# Substitutions in a minibinder against a VOC domain protein

The target was a VOC domain-containing protein from the Terrabacteria group, possibly represented by a single domain. Its site was a surface of β-strands bordered by methionine-bearing loops.

Target sequence: MPNPVTWFEIMGKDSAGLQQFYRDVFGWKMSVPVAEMGNYSMLEDHEPGIGGGLGDEMGGGNRVSVYVSVDDPQRYLDKAARAGAEVLMPVTTITPDTTIAMFRDPAGNVTGIMKASPRPQQSTARRASSPTRARRSAASGRKKATGRKTSARKKSTTRSARGGRTRRRR

Starting binder, 75 residues: MTVEEIEELFEEFRESGKSPVEAVVEVFKELNEEGHDPSLEVFAALFKLARDYGDPDAYDVVEFYFAATFILKNR

The predicted pose of the binder on its target:
Amino acid sequence: MPNPVTWFEIMGKDSAGLQQFYRDVFGWKMSVPVAEMGNYSMLEDHEPGIGGGLGDEMGGGNRVSVYVSVDDPQRYLDKAARAGAEVLMPVTTITPDTTIAMFRDPAGNVTGIMKASPRPQQSTARRASSPTRARRSAASGRKKATGRKTSARKKSTTRSARGGRTRRRR
Amino acid sequence: MTVEEIEELFEEFRESGKSPVEAVVEVFKELNEEGHDPSLEVFAALFKLARDYGDPDAYDVVEFYFAATFILKNR
């Protein structure tokens, strides 16, 4: 299965109420939220399902975001940009073995990209001995994503599926 | 880096003309040069900066940085 979603986030204005809602409805086990970190709380014991977090929206509106694991973040970020996405965060290596990027799709939804972790147990590439210069490919896609994704709560599965994508852009 | 150094660095990037998102990303790059994961205190400072500027994109970027670090670190 190529490029799986490996993390999700649900962000809302009343994060404590939101966390309680999901605990009540689905029985999610969640870590203790930390106020200094936007009240972020992470799903525990989620396997074989996908892990995720719930926290405060902090002015960006209620939203659900997904994080996709890929082998080459730069290749997929470029592919997303050619398809009409706005680059929010260029490919950035933030810690040894952790490389991430972020874009806003043509409908305004934020999506994260993470470099796939080495799979094997004692994975030999676990230490970052390679050069780690995250180039700042300079923010060419800075369109300031104007449409916030305001996910409705409940079954709103059919909203605005795919707009006319006019990615002529470039 | 200390909280105060992070705030100073962010302001320097902002004064150089970078957007709040760009400034945060530059701060991430400096943190990465330290060769270790940022502390929770550093993350709290980053979240506070994003909140105080009221820029939702900067907040999302900080939040993703935090989540990415936590996912790998706690696996």

The starting binder laid helix 4 across the strands, with helices 2 and 3 touching the margins. All structures and binding changes were computed, and none was measured. Each design was compared with the baseline, the best design up to that point.

## 1. P56Q/F66W/F70W

P56Q/F66W/F70W was predicted to improve on the starting binder. All three sat in helix 4. W66 kept phenylalanine's contacts with target M37 and Y40 and added V34 and M42, while W70 reached target W7 as well as M42. Q56 added a hydrogen bond to the target's G60 backbone. The larger rings plausibly covered this hydrophobic patch better, although the pose shifted and no substitution was isolated. This became the baseline.

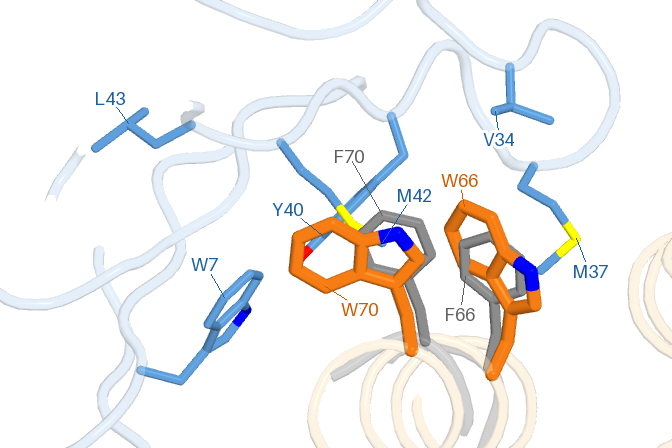
F66W and F70W near target W7, V34, M37, Y40 and M42, with the old binder overlaid on the new pose, old side chains gray, new ones orange and target residues blue. In every panel, a dashed line is a polar contact in that particular model; a bond that most other predictions lack is treated as absent in the text.

## 2. E30R/F47R/F64G

With E30R/F47R/F64G, the modelled binder held the target far more loosely. Glycine at 64 all but gave up the ring's packing against target Y67, I100 and M102. In helix 3, R47 still touched target M37 and gained a hydrogen bond to the E36 backbone; position 30 made no lasting contact. Lost packing was a possible cause, but the combination left that unsettled. The baseline stayed.

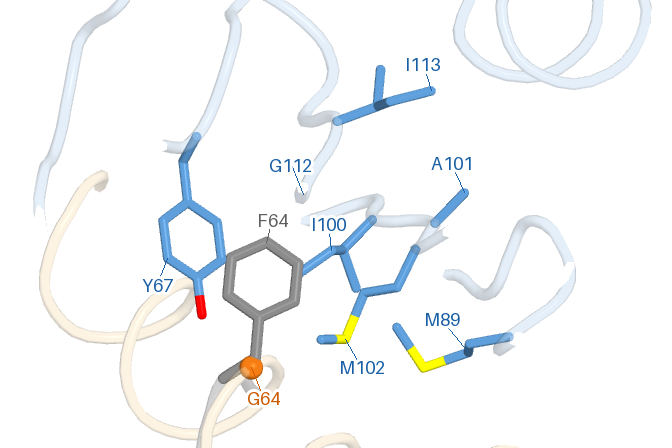
F64G beside target Y67, M89, I100 and M102.

## 3. V61I/E63Y/F64M

V61I/E63Y/F64M counted as a large downgrade in predicted binding and was dropped. Y63 replaced a carboxylate near target E9 with new packing on M11 and M37 and hydrogen bonds to the target backbone. I61 added target M102 to M89, and M64 kept most of phenylalanine's partners. These largely favorable-looking contacts did not explain the loss.

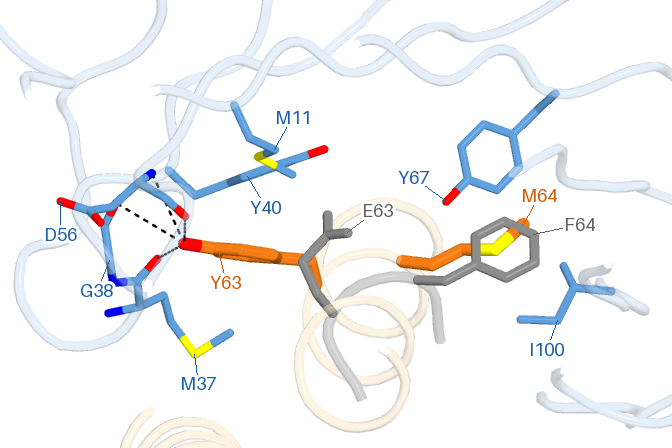
F64M and E63Y among target M11, M37, Y40, Y67 and I100.

## 4. A67V

For A67V, the computed direction of binding was upward. Alanine in helix 4 had only grazed target E9, Y40 and M42, whereas valine packed against target W7, Y40 and Y67. Its two extra methyl groups probably filled spare room among these aromatic rings. A67V joined the baseline.

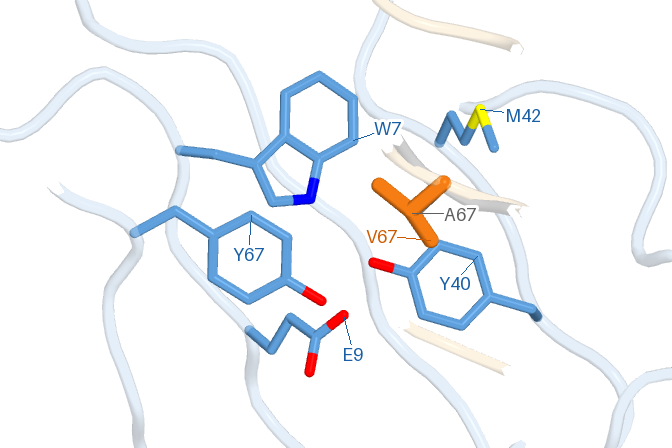
A67V with target W7, Y40 and Y67.

## 5. V61I

V61I pushed predicted binding sharply downward. Isoleucine touched target M89, just as valine had. Farther along helix 4, binder A68 lost target I100 and binder L72 lost target I94. The extra carbon may have disturbed how the helix sat against the strands. Valine was retained.

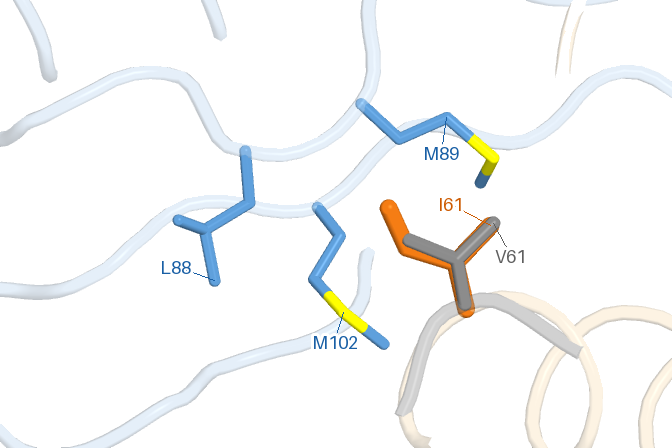
V61I near target L88, M89 and M102, with the old binder overlaid on the new pose.

## 6. N32F/Y59H/F64G

Following N32F/Y59H/F64G, the binder was expected to bind more tightly. In helix 2, F32 packed against target T92 and I94, where asparagine had made only glancing contact. H59 kept tyrosine's contact with target M58. G64 again surrendered most of the ring's packing, while binder Y65 gained target M89 and a hydrogen bond to T92. A ring at 64 was therefore dispensable in this setting, perhaps offset by the new contacts. All three were carried forward.

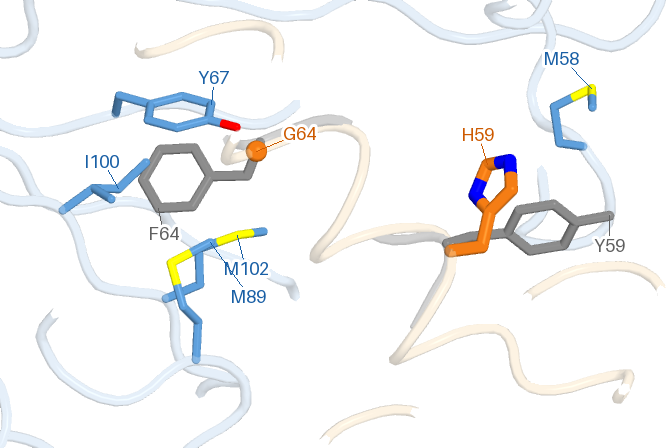
F64G and Y59H near target M58, Y67, I100 and M102, with the old binder overlaid on the new pose.

## 7. R14K/D57F/E63V

R14K/D57F/E63V made the binder far inferior to the baseline in predicted binding. Early in helix 4, D57 had formed a salt bridge with target R104, despite lying near target E86. F57 replaced that charge pairing with packing on target L88, R104 and V110. V63 kept target Y40, position 14 stayed off the interface, and the pose shifted. The missing salt bridge was a plausible but unisolated cause. The design was set aside.

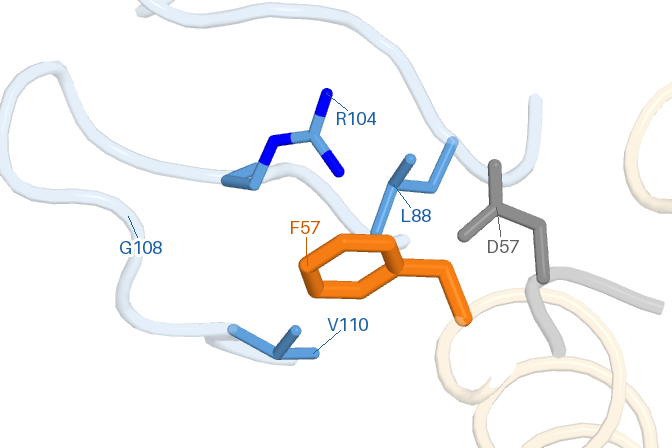
D57F beside target L88, R104 and V110.

## 8. F47R/Y65V/L72S

Once F47R/Y65V/L72S was introduced, modelled binding tightened. Near the end of helix 4, S72 traded leucine's contact with target T95 for hydrogen bonds to T98 and the D97 backbone, suggesting that a small hydroxyl suited this polar edge. R47 kept target M37, added M58 and hydrogen-bonded to the E36 backbone. V65 gave up tyrosine's contacts with target T92 and I100 but kept M89 and reached I94. The pose shifted, and credit could not be divided. This became the baseline.

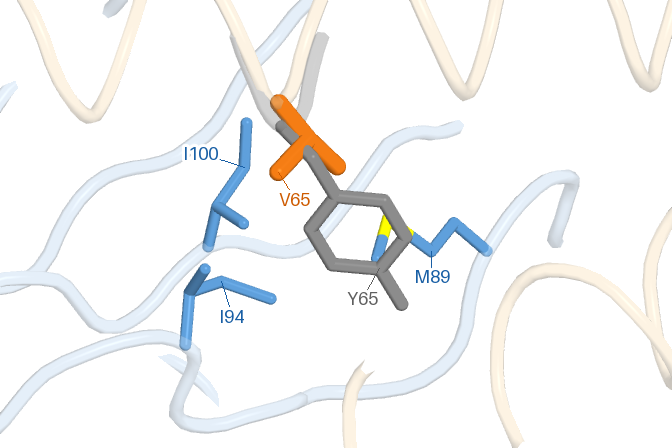
Y65V near target M89, I94 and I100, with the old binder overlaid on the new pose.

## 9. D55S/E63M/I71Y

D55S/E63M/I71Y was roughly neutral for predicted binding. M63 removed the like-charge pairing with target E9 and touched M37. Y71 added target T6 to isoleucine's partners, W7 and M114, while loop position 55 made no persistent contact. Binder T69 lost target I94 and T98, possibly cancelling any gain. The baseline was unchanged.

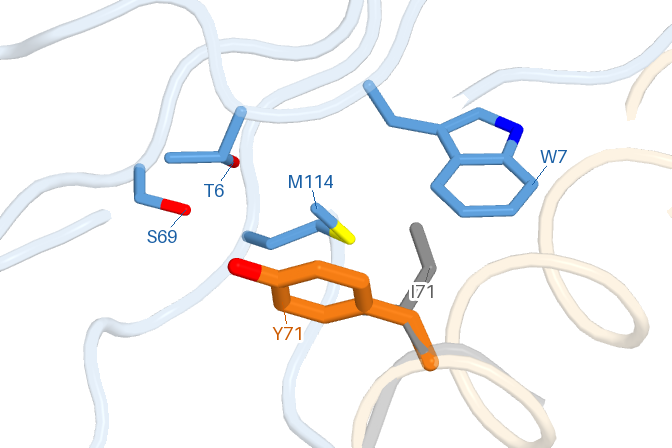
I71Y with target T6, W7 and M114.

## 10. V61I

On this later baseline, the computed direction for V61I was downward. Isoleucine kept target L88 and M89 and added M102, while binder K29 lost target T92. As in design 5, the longer side chain may have fitted less well, even though here it touched more. Valine stayed.

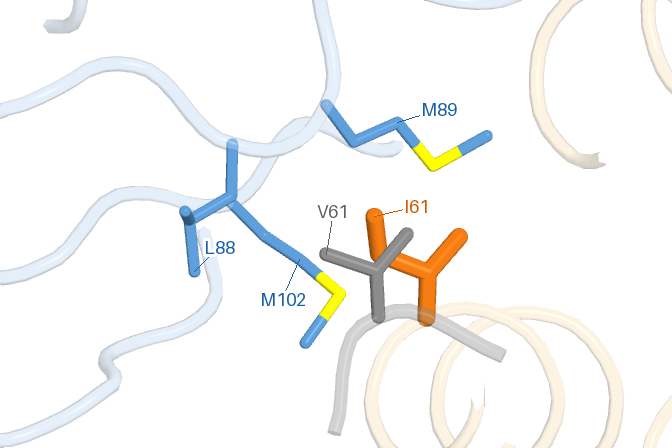
V61I against target L88, M89 and M102.

## 11. V61I/E63M/I71Y

V61I/E63M/I71Y drove predicted binding steeply downward. I61 kept target M89 but lost L88, M63 touched target M37, and Y71 kept target W7 and M114. The pose shifted, and binder F28 and F32 lost contacts along target T93 to T95. Because the other two substitutions had been tolerated in design 9, V61I was the likeliest cause. None was kept.

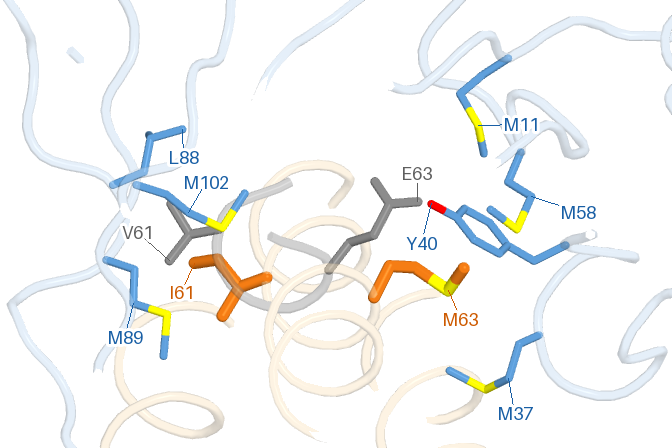
E63M and V61I near target M37, Y40, L88 and M89.

## 12. E12Q/V67P/S72L

Following E12Q/V67P/S72L, the binder was expected to bind far less tightly. P67 lost valine's three aromatic partners and touched target E9 instead. L72 exchanged serine's hydrogen bonds for packing on target I94 and T98; position 12 stayed clear of the target. Proline lacks the backbone NH that a helix needs and may have distorted helix 4, consistent with the shifted pose, though it was not tested alone. The baseline held.

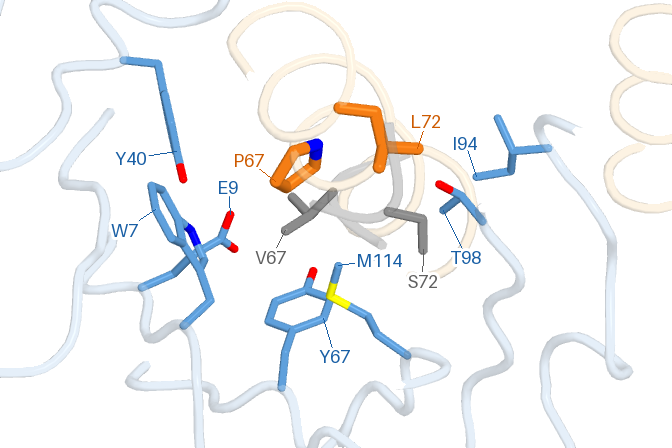
V67P and S72L near target W7, E9, Y40, Y67, I94 and T98.

## 13. I71Y

I71Y left the binder about on par with the baseline in predicted binding. Tyrosine again kept target W7 and M114 and added T6, while binder T69 lost target I94 and T98 as the pose moved. The position apparently had room for a ring but gained little from one. Isoleucine was retained.

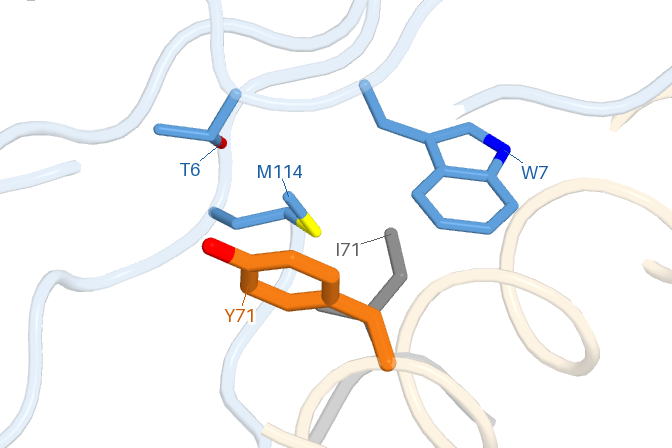
I71Y beside target T6, W7 and M114.

## 14. E8N/F32L/R47M

With E8N/F32L/R47M, the modelled binder held the target much as before. L32 kept target T93 and T95 but lost I94 and P96. M47 kept target M37 but lost M58 and the hydrogen bond to the E36 backbone. Position 8 made no lasting contact, and the pose shifted. Neither the ring nor the arginine seemed essential, but the baseline kept both.

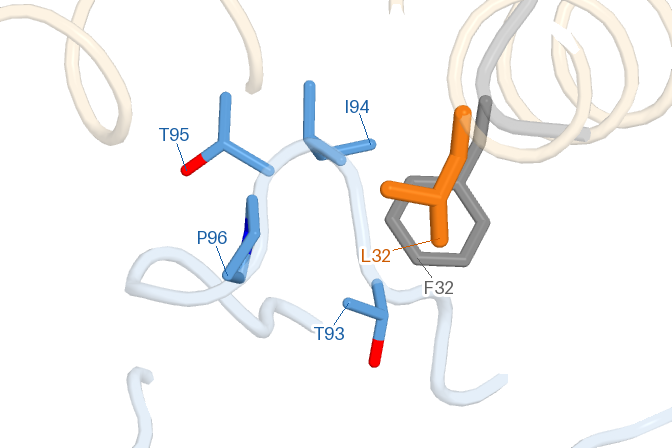
F32L along target T93, I94, T95 and P96.

## 15. R51I

R51I counted as neutral for predicted binding. Arginine in helix 3 had packed against target M58, which the shorter isoleucine only brushed. In the shifted pose, binder D60 gained a salt bridge with target R63. The M58 contact was presumably minor or compensated. R51 stayed.

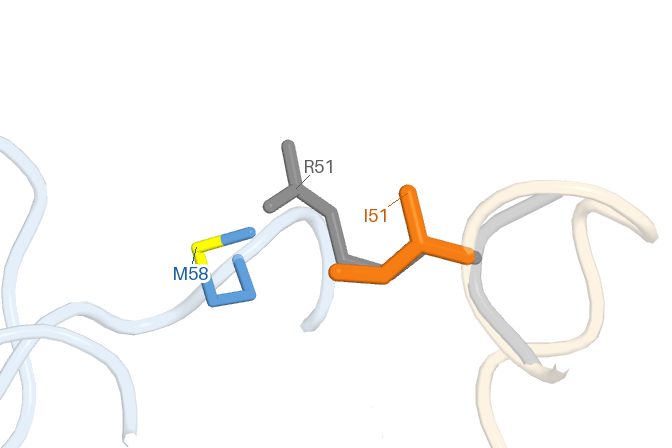
R51I near target M58, with the old binder overlaid on the new pose.

## 16. E8L/E63T/R75E

For E8L/E63T/R75E, computed binding showed no clear direction. The binder's terminal R75 had hydrogen-bonded to the backbone of target D97 and K115; E75 instead packed on target W7 and hydrogen-bonded to H46. T63 removed the charge near target E9 but scarcely reached M37, and position 8 remained off the interface. The pose shifted, and the terminus appeared able to swap partners at little cost. The baseline was kept.

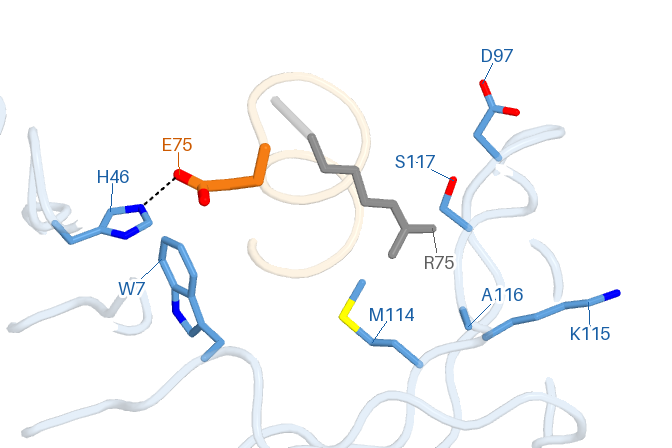
R75E among target W7, H46, D97, K115 and S117.

## 17. F28Y/E34Q/L40K

F28Y/E34Q/L40K pushed predicted binding downward. In helix 3, L40 had packed against target V34, E36 and M37, whereas K40 only skimmed E36. Y28 kept target I94, position 34 made no persistent contact, and binder F32 lost target I94 as the pose shifted. A charged side chain probably suited leucine's largely nonpolar patch poorly, though it was not isolated. The design was not adopted.

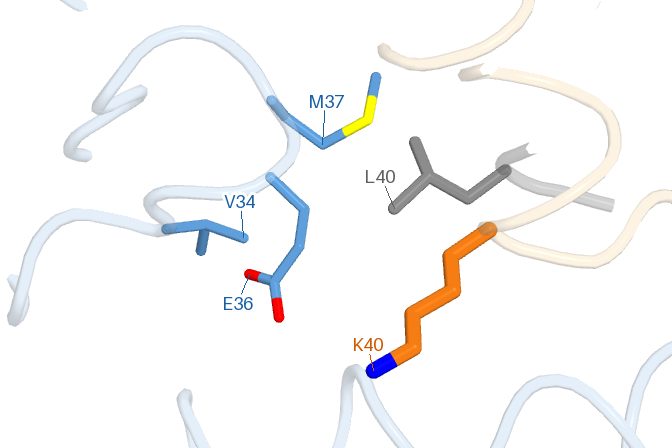
L40K near target V34, E36 and M37.

## The best design

Design 8 was the best overall, combining the substitutions from designs 1, 4, 6 and 8. It was predicted to bind far better than the starting binder, with a confidently modelled interface.

Final sequence: MTVEEIEELFEEFRESGKSPVEAVVEVFKELFEEGHDPSLEVFAALRKLARDYGDQDAHDVVEGVWVATWISKNR

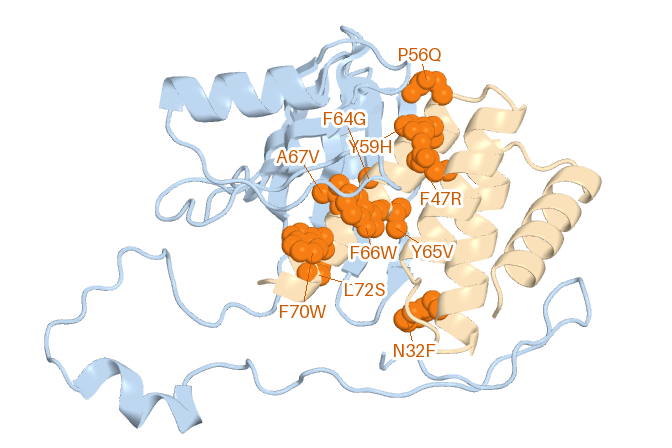
The whole final complex, with the target pale blue, the binder pale orange and side chains that differ from the start as orange spheres.

## What the target wanted

The predictions favored a hydrophobic helix 4 closely fitted to the target's strands. The clearest evidence was for valine at two binder positions: 67, among target W7, Y40 and Y67, and 61, against target L88 and M89. Evidence from combined substitutions supported tryptophans at binder 66 and 70 over the target's W7, M37 and M42 patch, valine at 65, and leucine at 40 against the target's V34 to M37 loop.

At the edges, the favored designs had specific polar partners: binder D57 for target R104, Q56 for the target backbone around M58 to G60, and S72 for target D97 and T98. Binder positions 32, 47, 51, 63, 71 and 75 tolerated alternatives, and glycine could serve at 64 in a suitable setting.

The predictions argued most firmly against isoleucine at binder 61 and, more tentatively, against proline at 67, lysine at 40 and phenylalanine at 57. Extra contacts alone did not reliably improve modelled binding.